# Substitutions in an antibody Fv directed at a bacterial HxlR-type protein

The target was a bacterial protein containing an HxlR-type helix-turn-helix domain. Its site combined a helical face, a neighbouring pair of strands and adjoining loops, with charged side chains throughout.

Target sequence: MEKKSLPKCPIEATLRMTGCKWKILIIRDLLTGTKRFGELKKSVSGITQKVLTSKLRELEEDGLIERKVYPQIPPKVEYTLTDVGYSLRPVIDCLKEWGRDYKKYTKLLERMKG

Starting Fv: VH: EVQLVQSGPELKKPGASVKVSCKASGYTFTKHAMNWVRQAPGQGLEWMGWILTSTGEPTYADDFKGRFVFSLDTSVSTAYLQISSLKAEDTAVYYCERPGFEYNWGQGTLVTVSS VL: DIQVTQSPSSLSASVGDRVTITCITSTDEDYVVNWYQQKPGKVPKLLISGTSRLQPGVPSRFSGSGSGTDFTLTISSLQPEDVATYYCLQVGYLPYTFGQGTKVEIK

Folding the sequences together gives this model.
Amino acid sequence: MEKKSLPKCPIEATLRMTGCKWKILIIRDLLTGTKRFGELKKSVSGITQKVLTSKLRELEEDGLIERKVYPQIPPKVEYTLTDVGYSLRPVIDCLKEWGRDYKKYTKLLERMKG
Amino acid sequence: EVQLVQSGPELKKPGASVKVSCKASGYTFTKHAMNWVRQAPGQGLEWMGWILTSTGEPTYADDFKGRFVFSLDTSVSTAYLQISSLKAEDTAVYYCERPGFEYNWGQGTLVTVSS
Amino acid sequence: DIQVTQSPSSLSASVGDRVTITCITSTDEDYVVNWYQQKPGKVPKLLISGTSRLQPGVPSRFSGSGSGTDFTLTISSLQPEDVATYYCLQVGYLPYTFGQGTKVEIK
Repeated sequence: MEKKSLPKCPIEATLRMTGCKWKILIIRDLLTGTKRFGELKKSVSGITQKVLTSKLRELEEDGLIERKVYPQIPPKVEYTLTDVGYSLRPVIDCLKEWGRDYKKYTKLLERMKG
Repeated sequence: EVQLVQSGPELKKPGASVKVSCKASGYTFTKHAMNWVRQAPGQGLEWMGWILTSTGEPTYADDFKGRFVFSLDTSVSTAYLQISSLKAEDTAVYYCERPGFEYNWGQGTLVTVSS
Repeated sequence: DIQVTQSPSSLSASVGDRVTITCITSTDEDYVVNWYQQKPGKVPKLLISGTSRLQPGVPSRFSGSGSGTDFTLTISSLQPEDVATYYCLQVGYLPYTFGQGTKVEIK
């Protein structure tokens, strides 16, 4: 399926490519190296097999990951980030840092309630 | 088969420049980033940074911002490391390394800086 | 602000011994490390990626584990060809950071 052109706004373009919680978490896990389907299903908490399959296909179509099938019995399938996929590392790092800071804020709010 | 072949050893004086090449074969060059790693004689490994081969955009570790420049020539599937204003402490082996399904290392390039 | 501390800096063990090398990161986030082997005069070789994923062609006596800040490389039965320096690399946050290395020798 052919993709439409990206939006003019850079943030909107980024969200179109990564705006699914599942895609971001898959990219996060592949930043640490090549993984098999089962490894990703285990590491991305709560993802279903159907959703993981769909998101991996979308990521491959968008050029963010590569898929390799090894012709063996049983077949081995691996996924790895492309160059463009790796370019999301700074975005992932920013999300991690903001999330950490927010967790600290929520702990402060818990202590102040009363 | 993925191969990374680096240029030969260099002997330089302080203040000179050097350009190390890393020629890639066996894969689509622009699909995989290229890392650079340094190892001074008798010392451990240091991650210097990477260059995105699709865009040419580099990322440097803090200690390597300034005199160290990553670049590419995609027409010949080659990554480069240029070091300007060479200092004695730049004496090291410099490796290129490609991440992916398998991690492939160049053979290393010794750069020696001495008066 | 990530620091990676490897221990021990060196060790000497007998053939057949179980060897454990530890890599500690400076924060209690969920980091991920890779482990590399460098034999004298050779280029580094990736043994384990993603904390525990053994690379093709690496003997099964090598294993990796850990979470949070503490990571280990284990050689279940040390062999003469395992004489090398071992490095961990944290790949959780930029910039990536190598440990100082652990030199493994045979008694």

The prefixes H: and L: mark the antibody's heavy and light chains, each numbered sequentially, and unprefixed residues belong to the target. All structures and binding effects were computed rather than measured. Each variant was built on, and compared with, the best design so far, termed the template.

## H:F101H + L:G92A + L:Y93K

In CDR-H3, H:F101 lay against T34 and the strand surface around E66, K68, E78 and T80. In CDR-L3, the L:G92 backbone hydrogen-bonded to R89 and K96, while L:Y93 rested on K96. The variant gave a predicted loss of affinity. No reliable binding geometry emerged, so the cause remained open, although a lysine beside K96 could have been repelled.

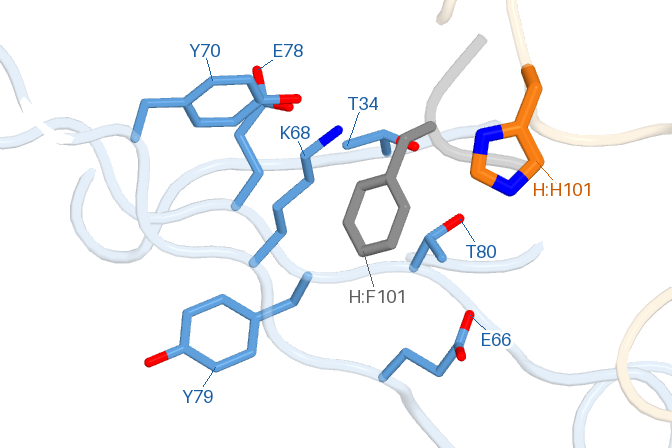
H:F101H near T34, E66, K68 and E78, laid onto the template's pose, with the old side chain gray, the new one orange and target residues blue. Here and below, any dashes link polar atoms that lie close in one sampled model; the text follows the consensus of the predictions, so the two can differ.

## H:T53D + H:F101M

The backbone of H:T53, in CDR-H2, hydrogen-bonded to D83, and H:F101 covered the strands. Modelling marked the pair as a likely major setback. The complex could not be placed with confidence. Aspartate may have brought like charge too near D83, and methionine lacks a flat ring, but these effects were not separated.

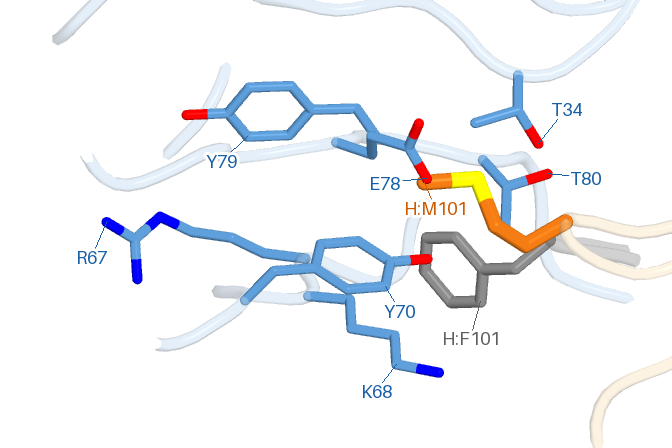
H:F101M near T34, K68, E78 and T80, laid onto the template's pose.

## H:L52I

H:L52, in CDR-H2, packed against D83 and S87. Its isomer was classified as affinity-neutral in the prediction. Isoleucine kept the same partners, while H:T53 gained a hydrogen bond to D83 and the H:A33 backbone lost one. Either aliphatic shape apparently sufficed in this setting, and the template stayed unchanged.

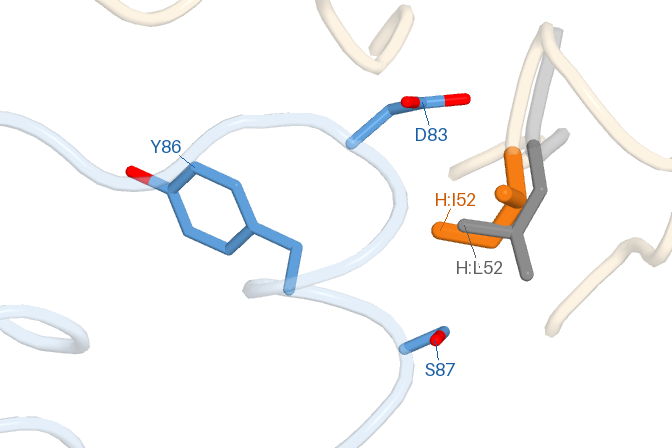
H:L52I beside D83, Y86 and S87.

## H:A33V + H:W50Y

H:A33, in CDR-H1, hydrogen-bonded to D83 through its backbone, and H:W50, in CDR-H2, leaned on Y86 and R89. Together the substitutions produced a large predicted gain in affinity and were carried forward.

Valine packed against D83 and Y86, whereas tyrosine only grazed Y86 and R89. Nearby, H:L52 reached Y86, H:T53 added a hydrogen bond to D83, and H:S54 packed against it. Enlarging one side chain while shrinking the other plausibly seated the helix more closely, though neither could be credited alone.

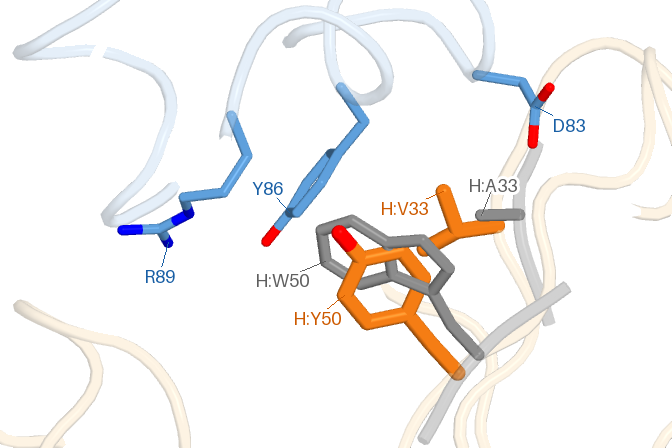
H:A33V + H:W50Y facing D83, Y86 and R89.

## H:L52Y + H:T53A + H:S54G

H:L52 now touched D83, Y86 and S87, while H:T53 and H:S54 held D83 through both backbone and side chain. This variant was likely a severe setback for predicted binding. Its pose was uncertain. Removing the hydroxyls that served the carboxylate, while inserting a bulky ring next door, may have disrupted the loop's hold on D83.

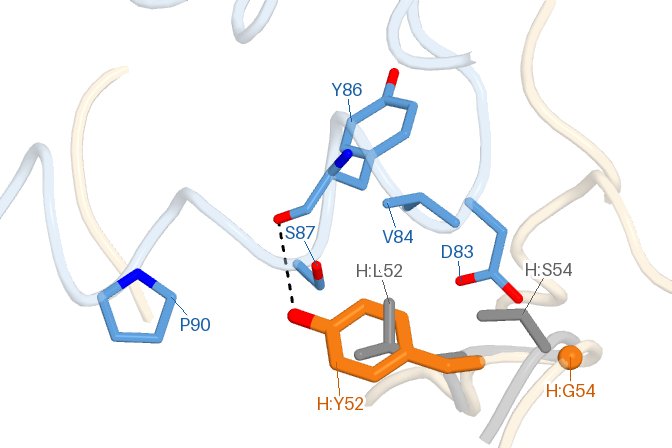
H:L52Y and H:S54G near D83, V84, Y86 and S87.

## H:G100N

H:G100, in CDR-H3, offered only a backbone hydrogen bond to T34. The asparagine mutant was predicted to be affinity-enhancing and became the template.

The new side chain packed against T80 and hydrogen-bonded to it and to the L81 backbone. H:F101 took over the backbone bond to T34 while losing R67 and Y79, and H:E102 gained a salt bridge to K68 and a hydrogen bond to Y70. A compact amide, able to donate and accept hydrogen bonds, seemed to suit this polar strand edge and to reposition the loop.

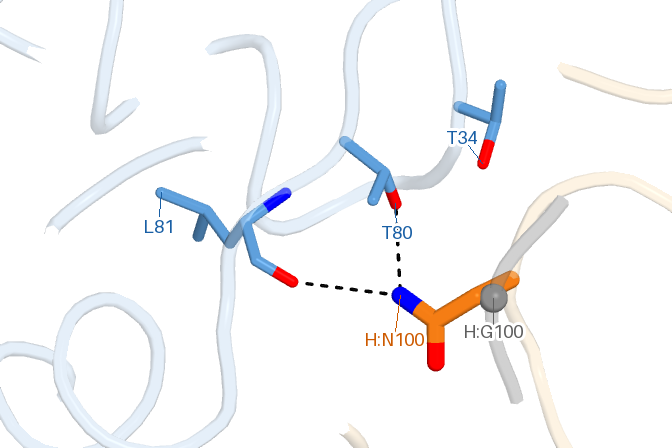
H:G100N beside T34, T80 and L81.

## H:S54N + H:F101Q

H:S54 hydrogen-bonded to D83, and H:F101 lay across T34, E66, K68, E78 and T80. Introducing amides at both positions led to a large predicted affinity loss. No dependable pose was obtained. Flexible, polar glutamine may have been a poor replacement for the ring, but asparagine could also have disturbed the bonding to D83.

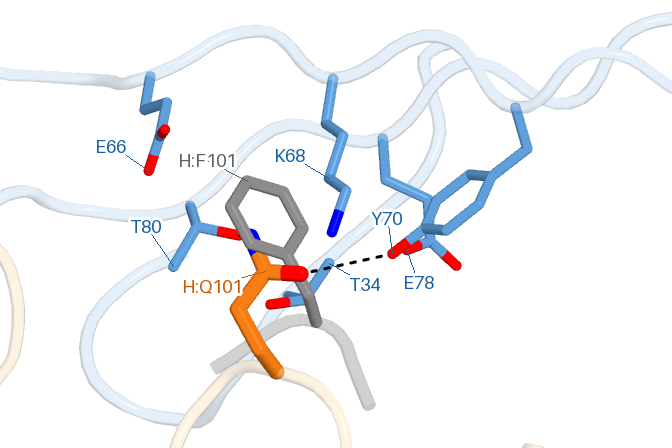
H:F101Q near T34, E66, K68, E78 and T80.

## H:V33L + H:L52I

H:V33 and H:L52 both packed against D83 and Y86, with H:L52 also reaching S87. The computed result indicated a likely major setback. H:L33 retained only Y86, and H:I52 only D83. H:Y50 lost Y86, H:S54 stopped packing on D83, and L:Y96 lost its hydrogen bond to the L31 backbone. Because H:L52I had been neutral beside alanine, the longer leucine at H:33, alone or with isoleucine, probably spoiled a close fit.

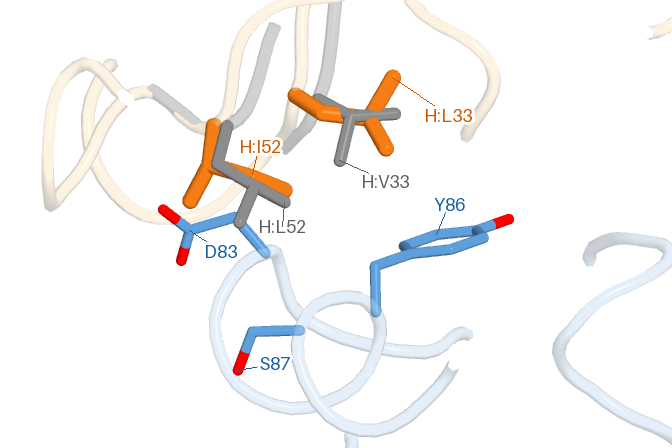
H:V33L + H:L52I beside D83, Y86 and S87.

## L:R53H + L:Y93D

L:R53, in CDR-L2, formed salt bridges with E39 and E78 and bonded to the T34 backbone, but lay near the like-charged R36. L:Y93 rested on K96. The mutant was classed as neutral for predicted affinity and was not retained. Histidine kept only E39, through packing and a hydrogen bond, while aspartate formed salt bridges with K96 and R100. Charge pairing gained in one place may have offset that lost in another.

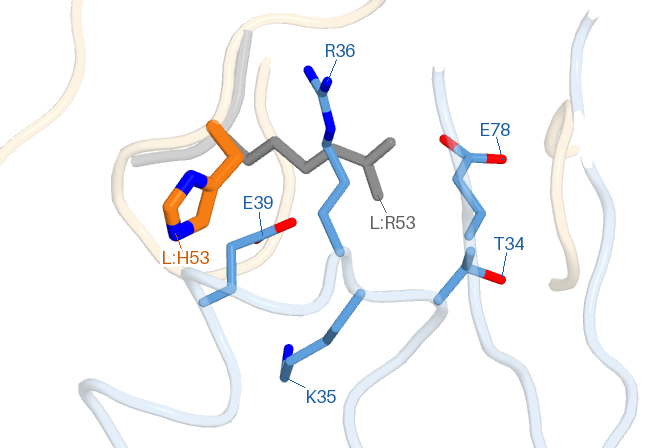
L:R53H among T34, R36, E39 and E78.

## H:Y103N + L:G92S

H:Y103, in CDR-H3, packed on T34 and hydrogen-bonded to its backbone, while L:G92 only brushed T32, R89 and K96. Predicted affinity fell in this variant. Asparagine made no lasting target contact, and serine remained marginal. H:E102 exchanged its bonds to K68 and Y70 for packing on Y70, and L:Y93 left K96. The tyrosine may therefore have braced CDR-H3, although serine's share was unknown.

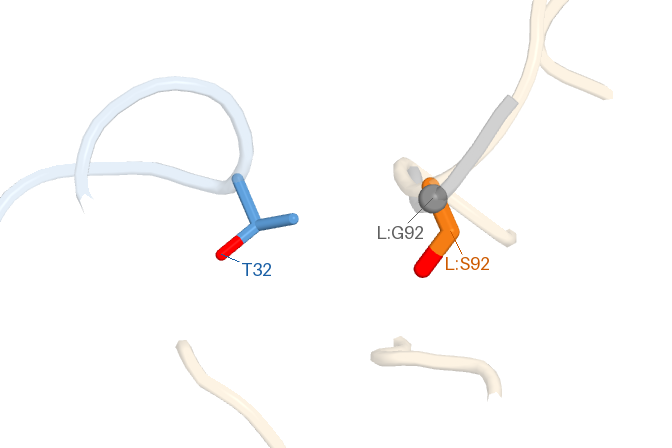
L:G92S beside T32.

## H:N100G + H:F101H

H:N100 bonded to T80 and L81, next to the H:F101 ring on the strands. The combination was likely a substantial setback in predicted affinity. Glycine returned to its backbone bond with T34, H:E102 lost Y70, and H:Y103 stopped packing on T34. Histidine still covered the strands and hydrogen-bonded to E66. Undoing the asparagine presumably explained part of the loss, but the contacts did not show what histidine cost.

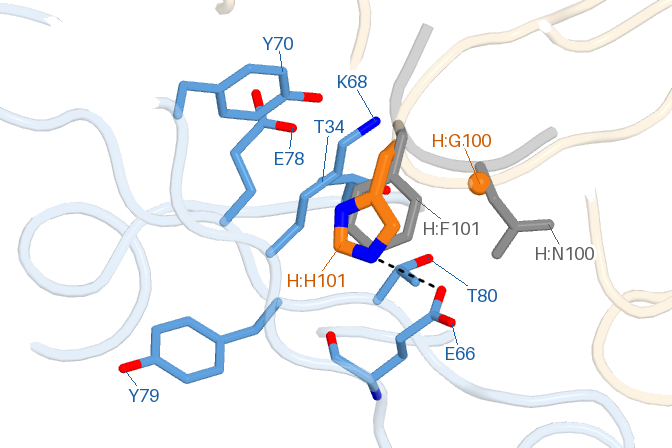
H:N100G + H:F101H near T34, E66, K68, E78 and T80.

## H:L52K + H:S54Y + L:E29Q

H:L52 and H:S54 flanked D83, and L:E29, in CDR-L1, formed a salt bridge with R100. The prediction classified this mutant as strongly affinity-reducing. No trustworthy pose was available to explain it. Possible causes included placing a charge at a nonpolar packing position, crowding D83 with a ring and neutralising the partner of R100.

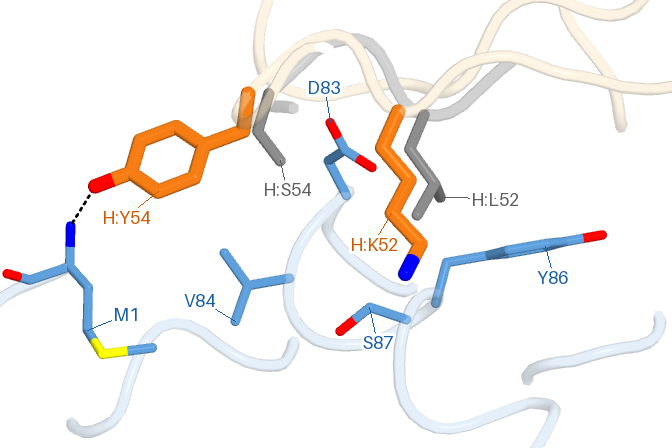
H:L52K and H:S54Y near D83, V84, Y86 and S87.

## H:N100L + L:Y96Q

H:N100 engaged T80 and L81. L:Y96, in CDR-L3, hydrogen-bonded to Y86, R89 and the L31 backbone, and also packed on R89. The variant showed a steep loss of predicted affinity.

Leucine lay against G33 and Y86 instead, bonding to T34 through its backbone, and glutamine scarcely reached Y86 and R89. H:V33 lost D83, while H:F101 lost E66 and its bond to T34. New backbone bonds from L:V91 to R89 and L:L94 to D93 apparently could not replace the lost side-chain hydrogen bonds.

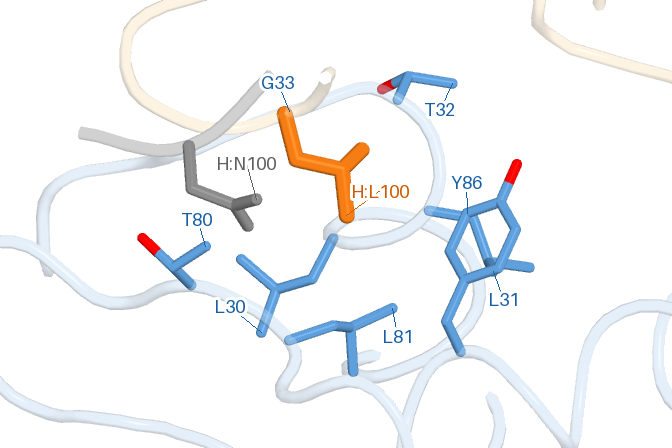
H:N100L among G33, T80, L81 and Y86.

## H:K31H + H:S54R + H:N100S

H:K31, in CDR-H1, met D83 backbone to backbone, H:S54 bonded to D83, and H:N100 held T80 and L81. By prediction the set was likely a wash, and the template stood. Histidine preserved the backbone bond. Arginine kept its own backbone bond to D83 and packed on V84, while serine made only glancing contacts. Neither H:S54 nor H:N100 was thus indispensable, although the new packing or positive charge near D83 may have masked losses.

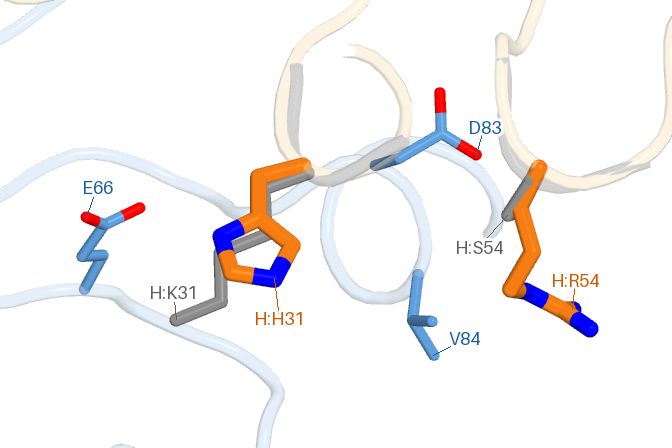
H:K31H and H:S54R near E66, D83 and V84.

## L:Y93L

The L:Y93 ring rested against K96. The leucine mutant was computed to be affinity-neutral and was set aside. It made no persistent contact with the target, which suggested that the ring's packing had contributed little.

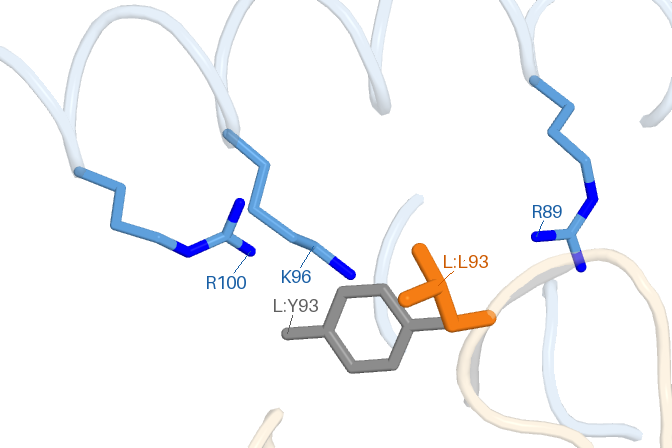
L:Y93L near R89, K96 and R100.

## H:E57K + L:G92W + L:Y93L

H:E57, in CDR-H2, had no stable target contact, L:G92 skimmed T32, R89 and K96, and L:Y93 touched K96. The variant yielded a predicted affinity gain, and all three substitutions entered the template.

Tryptophan packed against R28, T32 and K96, and its backbone hydrogen-bonded to R89 and K96. An indole can lie along the long side chains of arginine and lysine, giving coverage that the earlier alanine and serine could not. Since H:K57 stayed out of contact and the marginal L:L93 had been neutral alone, tryptophan was the most plausible contributor, though it was never isolated.

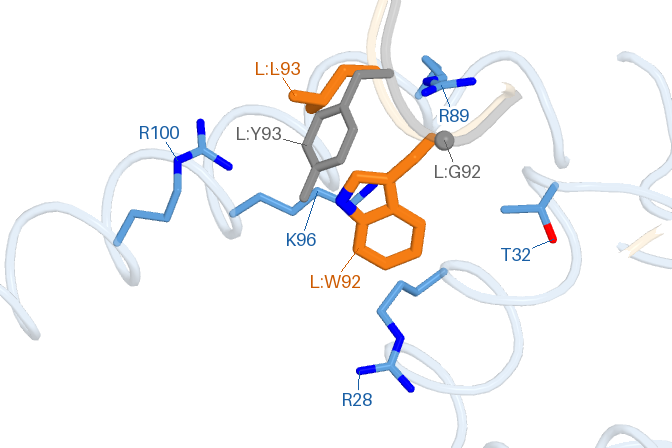
L:G92W + L:Y93L among R28, T32, R89, K96 and R100.

## H:S54W + H:Y103Q + L:V91S

H:S54 bonded to D83, H:Y103 to the T34 backbone, and L:V91, in CDR-L3, packed on T32. The modelled outcome was a likely large setback. Tryptophan kept the backbone bond and packed on D83 and V84, but lacked serine's side-chain bond. Glutamine lost steady contact, and L:S91 traded T32 for a backbone bond to R89. L:Y96 lost L31, and H:E102 again lost its bonds to K68 and Y70, consistent with a bracing role for H:Y103.

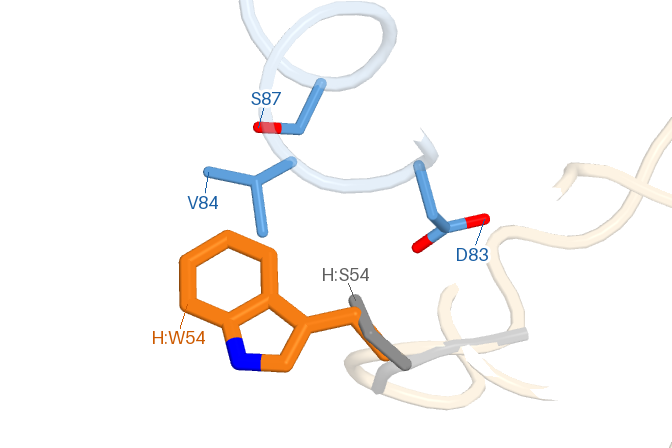
H:S54W beside D83, V84 and S87.

## L:G50V + L:L94K

L:G50, in CDR-L2, lightly touched K35, and L:L94, in CDR-L3, packed on R89. The mutant was predicted to be affinity-reducing. Valine packed against K35 and lysine still lay on R89, so the contacts alone did not explain the decline. Repulsion between lysine and R89 was one possibility.

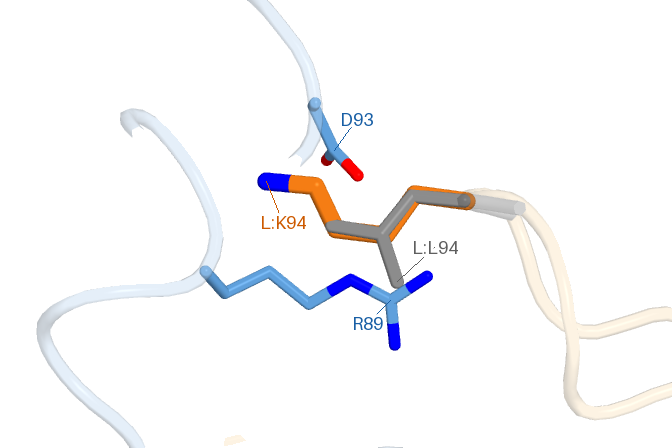
L:L94K near R89 and D93.

## The final design and the target's preferences

The best design carried H:A33V + H:W50Y + H:E57K + H:G100N + L:G92W + L:Y93L. Its modelled interface was confident, and its predicted binding was far better than that of the starting Fv.

Final Fv: VH: EVQLVQSGPELKKPGASVKVSCKASGYTFTKHVMNWVRQAPGQGLEWMGYILTSTGKPTYADDFKGRFVFSLDTSVSTAYLQISSLKAEDTAVYYCERPNFEYNWGQGTLVTVSS VL: DIQVTQSPSSLSASVGDRVTITCITSTDEDYVVNWYQQKPGKVPKLLISGTSRLQPGVPSRFSGSGSGTDFTLTISSLQPEDVATYYCLQVWLLPYTFGQGTKVEIK

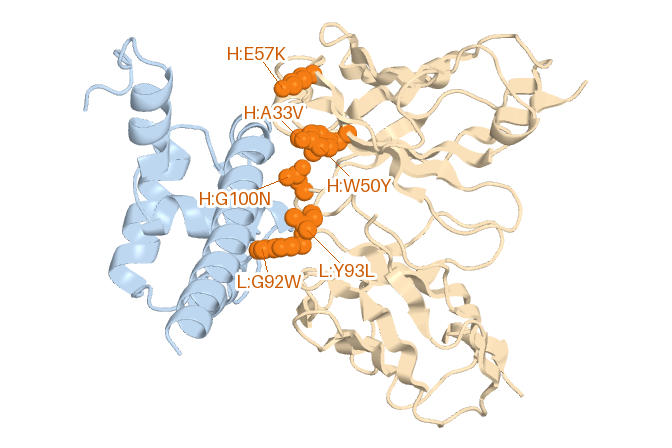
The final complex, with the target pale blue, the binder pale orange and side chains differing from the start shown as orange spheres.

Around D83 and Y86, the predictions favored a close fit: valine at H:33 paired with tyrosine at H:50, an aliphatic residue at H:52, and small hydroxyl side chains at H:53 and H:54, although arginine was tolerated at H:54 in one combination. Along the strands and T34, they favored asparagine at H:100, phenylalanine at H:101, glutamate at H:102 opposite K68, and tyrosine at H:103. Against the basic helical surface, they favored tryptophan at L:92 and retention of L:Y96, nonpolar L:V91 and L:L94, and acidic L:E29. Position L:93 was comparatively permissive.

The predictions disfavored variants that put bulky rings or an acid beside D83, lengthened H:V33, placed lysine near R89 or K96, or removed the aromatic residues H:F101, H:Y103 and L:Y96. Because these changes came in combinations, each caution remained an inference about the individual position.